# Mutating a minibinder against a LytTR DNA-binding domain

The target was a LytTR family transcriptional regulator DNA-binding domain-containing protein from Paenibacillus.

Target sequence: MHMVVLDRNGNPCVIQVRDVLLMMTMKHGPEFVTGEGSYRLPITAAQLLQAFESYGFEQVDRNVIANLNKAVSFDPMARKLYYDEEGANRGGLYATVSGANSYKVSHLIRESESEKQDYYAAAKSGESRGCCSWSEMSLPA

Starting binder: SSKIEEYYNLINEVNSFLDKIAKGKYSKKEAKRLFKGYKKKMLKAIKEIEKAPKSQELLEIKVQLLQQIEVLKEILA

This is the structural model for those sequences.
């Protein structure tokens, strides 16, 4: 589904619903966050949510509607939902999740950060533990 | 159905109109006049969809028409 939205300069543009990572509910209408930027639309989020349920959108916090099909991990201690593998380590884009909504994202909790740390030390040979994770290229940050 | 195709054709026409506005093809007064004609067609389509049996495709079309109306209202305000 395509959406006609406004960019930060107030110019009309078209984005794809599947590319939206999260919606923030705002006083004057929702804000849409994508990998390419933020956009807004002057209609209520309620009118959109019914159409967007098939794309994986769920309310996860008071003003946050996250695309769970785009989310890659959830940190249950910080209650932050991330959209890239290294988001937590680099302060990447995240959506907040309330305690009451955490059950909706529990399937996105990573297996273990300690396993990842141990694997990183071993992965200077270029292998992951159980998969070939090349994201750790053996380069220092 | 041919009705679904008509709705997509309307959405495409309005997107082309929005593009022309963004490119400065119209004065604000001319764009407001043209918008009145499009808005009438768009509201008619929305009402038809609201009376039809529910489908995901018709719901998405309705939402797109509503988005276009509200964007046009704001940029032409």
């Amino acid at each position: 589904m395509h959406m006609v939205v406004l960019d930060r300069n107030g110019n009309p543009c078209v984005i794809q619903v599947r590319d939206v990572l999260l919606m923030m509910t705002m006083k004057h209408g929702p804000e849409f966050v994508t990998g390419e930027g933020s956009y807004r639309l002057p209609i209520t989020a309620a009118q959109l949510l019914q159409a967007f349920e098939s794309y994986g959108f769920e309310q996860v916090d008071r003003n946050v509607i996250a695309n769970l099909n785009k989310a890659v991990s959830f940190d249950p201690m910080a209650r932050k939902l991330y959209y890239d593998e290294e988001g937590a380590n680099r302060g990447g884009l995240y959506a907040t999740v309330s305690g009451a909504n955490s059950y909706k994202v529990s399937h996105l909790i990573r297996e273990s950060e300690s396993e990842k740390q141990d694997y990183y030390a071993a992965a200077k040979s270029g292998e992951s533990r159980g998969c070939c994770s090349w994201s750790e290229m053996s380069l220092p940050a | 159905s041919s009705k679904i195709e008509e709705y997509y054709n309307l959405i495409n026409e309005v997107n082309s109109f929005l593009d022309k506005i963004a490119k400065g093809k119209y004065s604000k007064k001319e764009a407001k006049r043209l918008f009145k004609g499009y808005k009438k067609k768009m509201l008619k389509a929305i009402k038809e969809i609201e009376k039809a049996p529910k489908s995901q495709e018709l719901l998405e079309i309705k939402v797109q028409l509503l988005q276009q109306i509200e964007v046009l209202k704001e940029i032409l305000a």

Every structure and binding outcome here comes from prediction, and nothing was measured.

## 1. V71I+E74T

Binder residues V71 and E74, in helix 3, had no assignable contacts because the starting design could not be reliably placed on the target. Adding a methyl group at 71 and shortening 74 was predicted to be damaging. The mutant also lacked a dependable pose, leaving no contacts to explain the result, and the starting design remained the baseline.

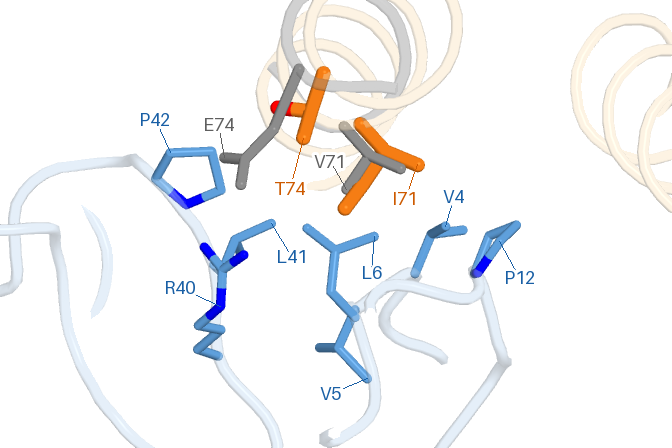
V71I+E74T near target V4, L6, P12 and R40, with old side chains gray, new ones orange and target residues blue. Here and below, any dashes link polar atoms that lie close in one sampled model; the discussion ignores those that don't recur across predictions.

## 2. Q56L+E60F+E70F

Three polar residues of helix 3, their partners likewise unknown, became hydrophobic. The prediction was that this would be damaging. Extra greasy surface produced no convincing placement, and the mutations were dropped.

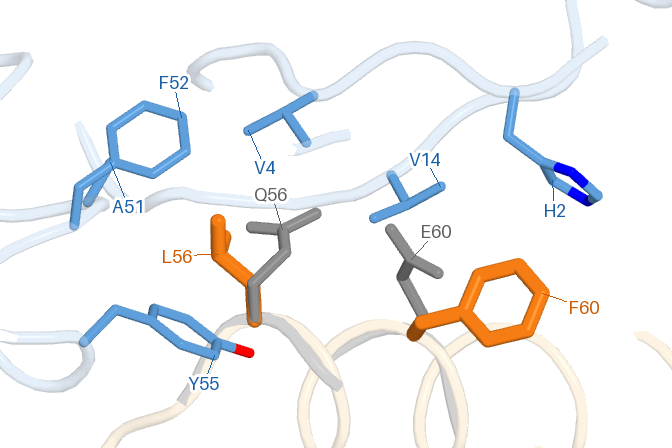
E60F and Q56L near target A51, F52 and Y55, with the old binder laid onto the new pose.

## 3. L59F+Q67A+E74Y

This mutant put two rings on helix 3 of the still unplaced binder and trimmed the glutamine between them. It was predicted to be highly advantageous and became the baseline.

A defined interface appeared. F59 lay against target Q50 and A51, and A67 against target M3 and L41. Y74 rested on target L6 and hydrogen-bonded to target R40. Alanine plausibly let the helix approach closely while tyrosine anchored one end, although this mutant could not apportion the credit.

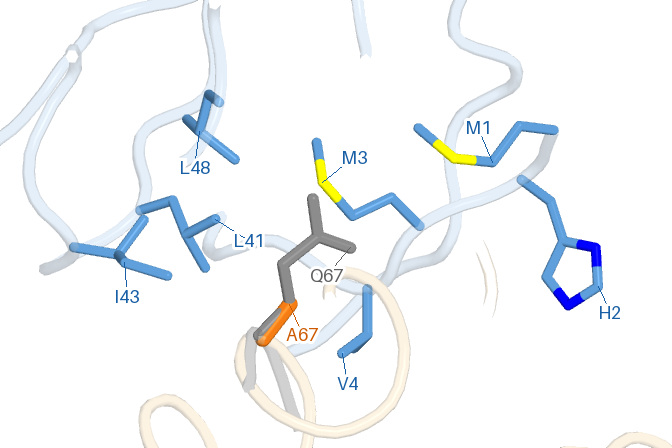
Q67A with target M3, L41, I43 and L48.

## 4. L18I

L18, in binder helix 1, touched target V4 and P12. Its isomer was predicted to be tolerated, with no real gain. I18 kept both partners and Y74 additionally reached target G10, suggesting that this hydrophobic patch was indifferent to branching. The baseline kept leucine.

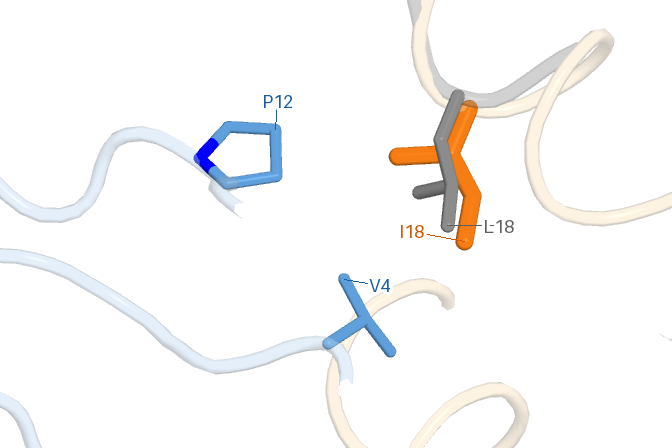
L18I beside target V4 and P12.

## 5. Q64L+Q68L

In helix 3, Q64 contacted target M1 and H2, and Q68 contacted target V4. Making both leucine was predicted to be damaging, so the glutamines stayed. L64 exchanged target H2 for M3, while L68 remained on target V4. These contacts did not explain the decline, though polar groups may suit a partly exposed strand edge.

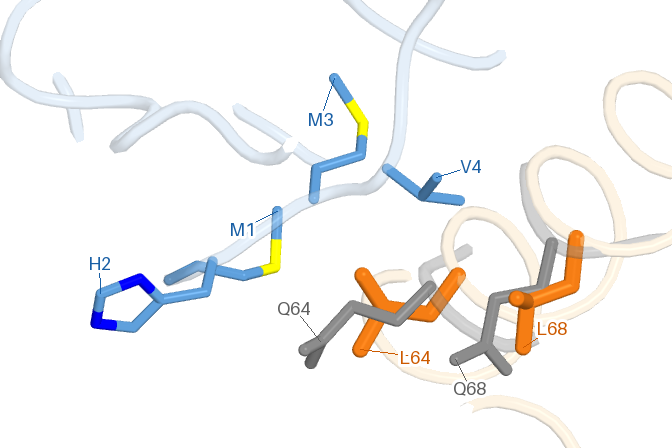
Q64L+Q68L along target M1, H2, M3 and V4.

## 6. F59L+V63A

F59 sat on target Q50 and A51, and V63, one turn along, also met target A51. Shrinking both was predicted to be strongly advantageous, and the pair entered the baseline.

L59 kept the same partners, whereas A63 only grazed target L48 and A51. Q56 gained packing against target S54, and L18 lost target P12. Less bulk probably let helix 3 settle more comfortably against the target's helix.

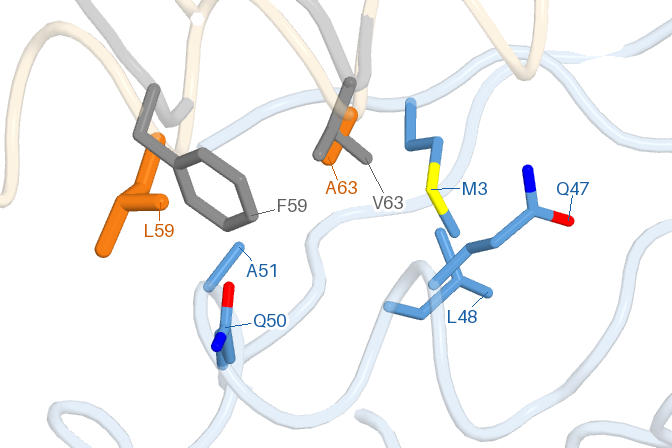
F59L+V63A facing target Q47, L48, Q50 and A51.

## 7. S55T

Binder S55 lay in a loop and had no lasting contact with the target. Threonine was predicted to be tolerated, changing essentially nothing. It found no partner either, which likely explains the indifference, and was not retained.

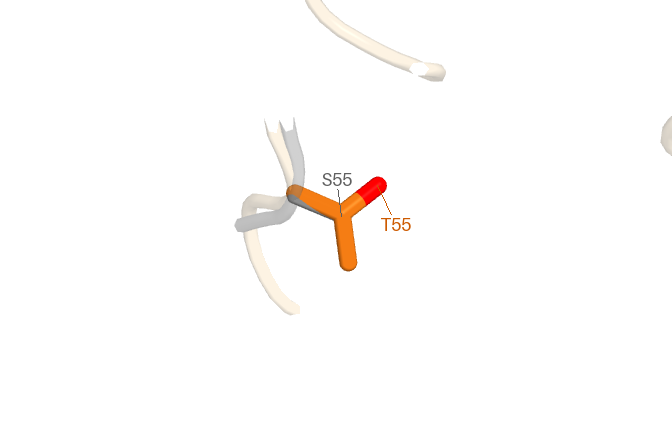
S55T, with no target residue near enough to draw.

## 8. E60A+Y74F

E60 touched target M1 and Y55 and hydrogen-bonded to the latter. Y74 covered target L6 and G10 and hydrogen-bonded to target R40. Removing both polar groups was predicted to be damaging, and the baseline stood.

A60 reached only target M1. F74 still packed on target L6, G10 and R40, but had no hydroxyl to offer. Q56 also moved a hydrogen bond from target S54 to the backbone of target Q50. The lost bonds at 60 and 74 were the likely cost, in unknown proportions.

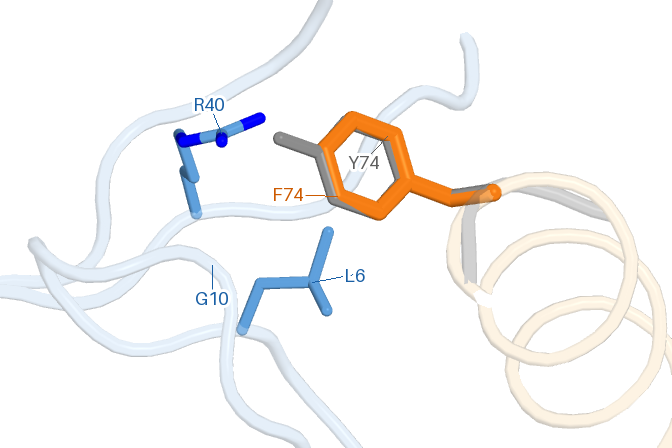
Y74F with target L6, G10 and R40.

## 9. L59V+E70F+Y74L

L59 contacted target Q50 and A51, E70 leaned on target P42, and Y74 spanned target L6, G10 and R40. Replacing the three together was predicted to be severely damaging. The binder no longer had a reliable pose, and the mutant was discarded. Losing the tyrosine was a plausible cause, but so were a bulky ring at 70 and a shorter side chain at 59.

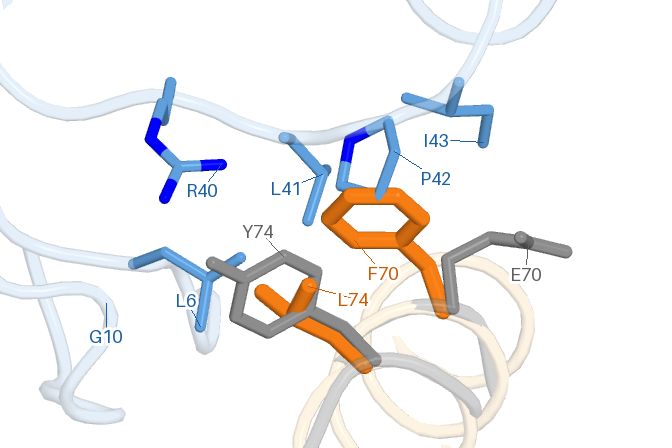
Y74L and E70F near target L6, R40 and P42, with the mutant laid onto the baseline's pose.

## 10. Y74D

Here Y74 alone changed, exchanging the ring that met target L6, G10 and R40 for a short acid. This was predicted to be very damaging: the pose again became uncertain, so tyrosine stayed. Aspartate can pair with arginine, but it presumably lacked both the reach and the nonpolar surface to cover target L6. Opposite charge alone did not replace the tyrosine.

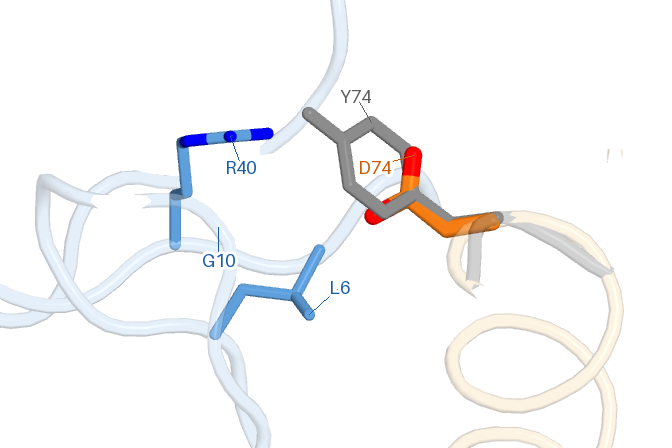
Y74D near target L6, G10 and R40, with the mutant laid onto the baseline's pose.

## 11. A63H

A63 made only glancing contact with target L48 and A51. Histidine in its place was predicted to be highly damaging and was rejected.

H63 packed on both residues and hydrogen-bonded to the backbone of target Q47. Q64 picked up target H2, while Q56 lost its packing on target S54. The ring probably wedged the helices apart, a reminder that added contacts need not improve a fit.

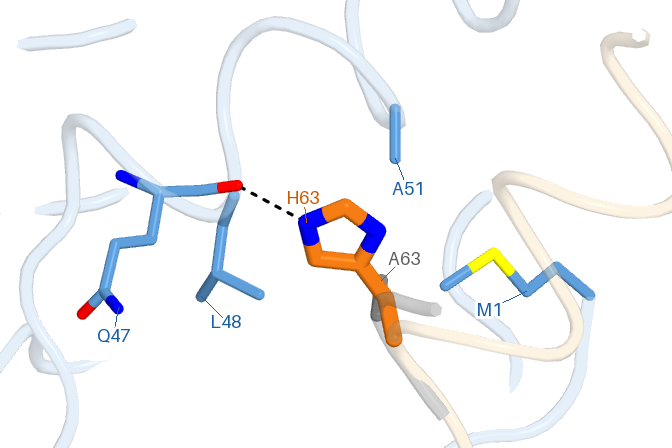
A63H among target M1, Q47, L48 and A51.

## 12. E70G

E70 rested against P42 in a target loop. Removing its side chain was predicted to be advantageous, and G70 joined the baseline.

Glycine merely brushed target P42 and I43, but L66 now reached target Q47 and V71 reached target P12. Although glycine usually destabilizes helices, clearing a long, charged side chain from this nonpolar loop apparently let its neighbors seat better.

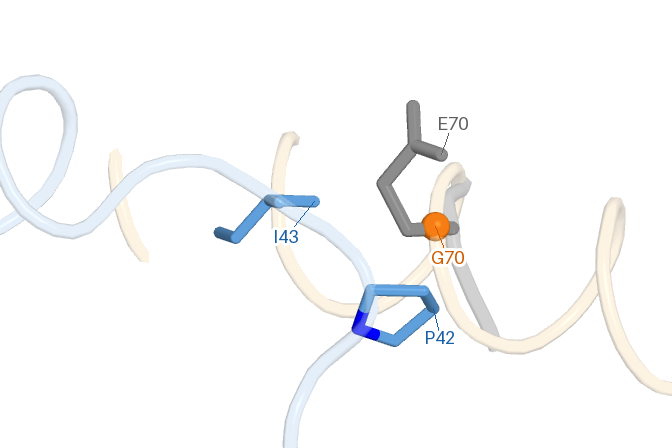
E70G opposite target P42 and I43.

## 13. L18F+A63S

L18 touched target V4, and A63 skimmed target M3, L48 and A51. Enlarging both was predicted to be tolerated, without a clear benefit, and neither mutation was kept. F18 extended to target P12 and S63 met target M1, while Q56 lost packing on target S54. Serine was probably still small enough, although opposing effects could have canceled.

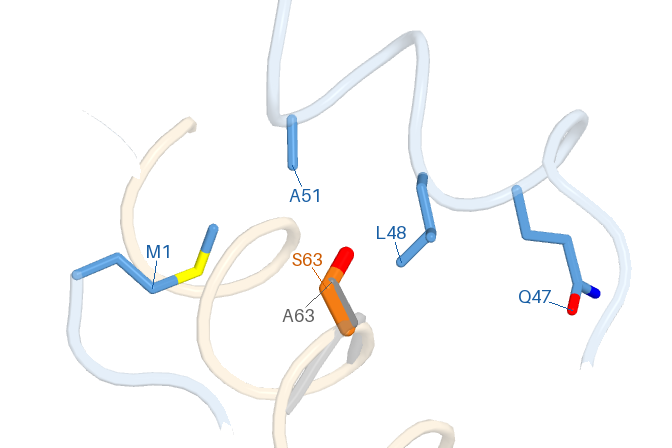
A63S with target M1, Q47, L48 and A51.

## 14. A63V+G70W+Y74W

A63 lay lightly against target M3, L48 and A51, and G70 against target P42 and I43. Y74 packed on target L6 and R40, hydrogen-bonding to the arginine. Adding bulk at all three was predicted to be severely damaging, leaving the baseline unchanged.

V63 contacted target L48 and A51, and W70 target I43. W74 kept the packing but not the hydrogen bond. The L66 and V71 contacts gained with E70G vanished, consistent with the helix being pushed outward, though no single mutation could be blamed.

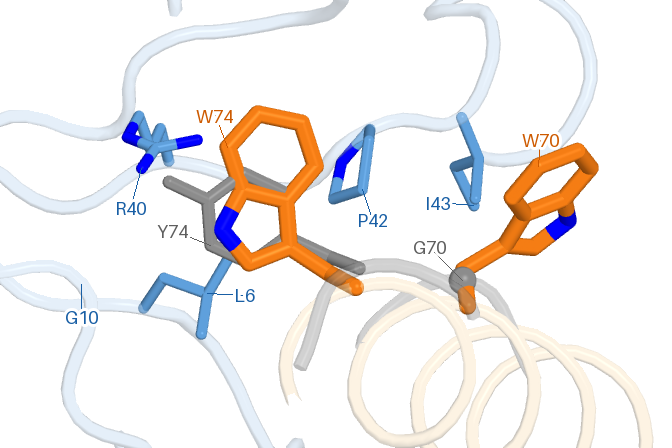
Y74W and G70W near target L6, R40, P42 and I43.

## 15. L59F

L59 lay on target Q50 and A51. Restoring phenylalanine was predicted to be tolerated, about level with the baseline, which kept leucine. F59 met the same residues. Since either side chain served, V63A probably supplied most of the gain in mutant 6, although the background had since acquired G70.

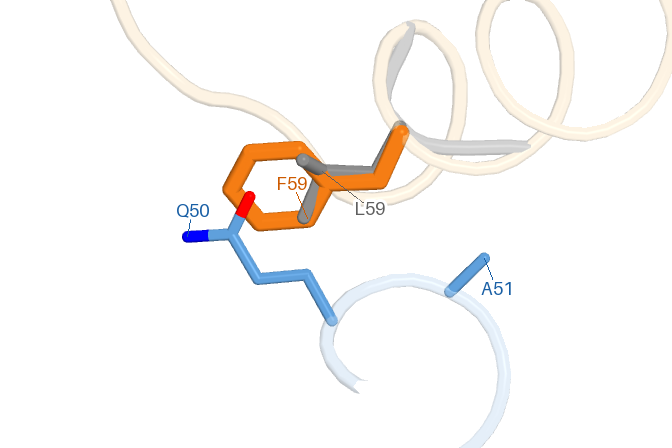
L59F against target Q50 and A51.

## 16. N15K+L66A+A67Q

N15, in helix 1, grazed target V4. L66 contacted target Q47, and A67 nestled against target M3 and L41. The triple mutation was predicted to be strongly damaging and was set aside.

K15 had no stable partner, and A66 only brushed target I43 and Q47. Q67 added target L48 and a hydrogen bond to the backbone of target V4, yet packing was lost between Q56 and target S54 and between Q68 and target V4. Crowding at 67 and weaker packing at 66 could both have contributed.

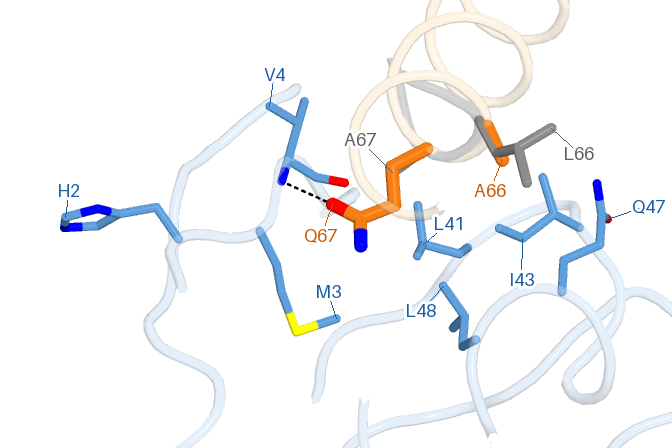
A67Q and L66A near target M3, V4, L41 and Q47.

## 17. K54I+G70S

Binder loop residue K54 scarcely reached target Q50, and G70 scarcely reached target P42 and I43. The pair of mutations was predicted to be tolerated, with little net change, and was not adopted. I54 had no persistent contact. S70 packed on target P42 while L66 lost target Q47, suggesting that a small side chain could fit at 70 with some adjustment.

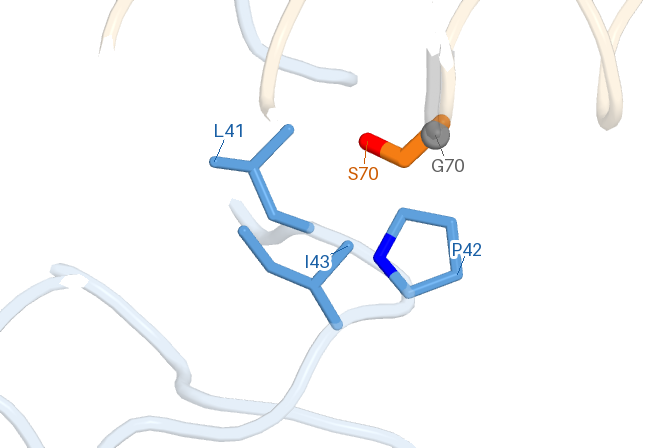
G70S beside target L41, P42 and I43.

## The best design and what the target favors

Mutant 12 was the best overall, carrying V63A+Q67A+E70G+E74Y relative to the start. It was predicted to be far better than the starting design and had a confidently modeled interface.

Final binder: SSKIEEYYNLINEVNSFLDKIAKGKYSKKEAKRLFKGYKKKMLKAIKEIEKAPKSQELLEIKAQLLAQIGVLKYILA

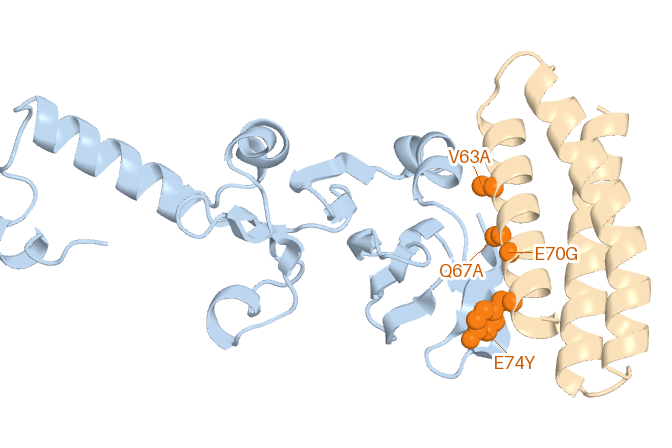
The final complex, with the target pale blue, the binder pale orange and side chains that differ from the start as orange spheres.

The predictions favor an interface carried by binder helix 3, with small residues along its center: alanine or perhaps serine at 63, alanine at 67 over target M3 and L41, and glycine or perhaps serine at 70 beside target P42. At 74 they favor tyrosine, which both covers target L6 and hydrogen-bonds to target R40.

Hydrophobic side chains flank this center. Leucine or phenylalanine suits 59, against target Q50 and A51, and L66 meets target Q47. V71, I75 and helix 1 residue L18 share the target patch from V4 to P12. Polar residues complete the modeled fit, with Q56 hydrogen-bonding to target S54 and the A51 backbone, E60 to target Y55, and Q64 and Q68 lying on target M1 and V4.

The predictions argue against bulk at 63, 67 and 70, against replacing Y74, and against making the polar positions hydrophobic wholesale. The clearest single-mutation warnings are A63H and Y74D, and the others rest on combined changes.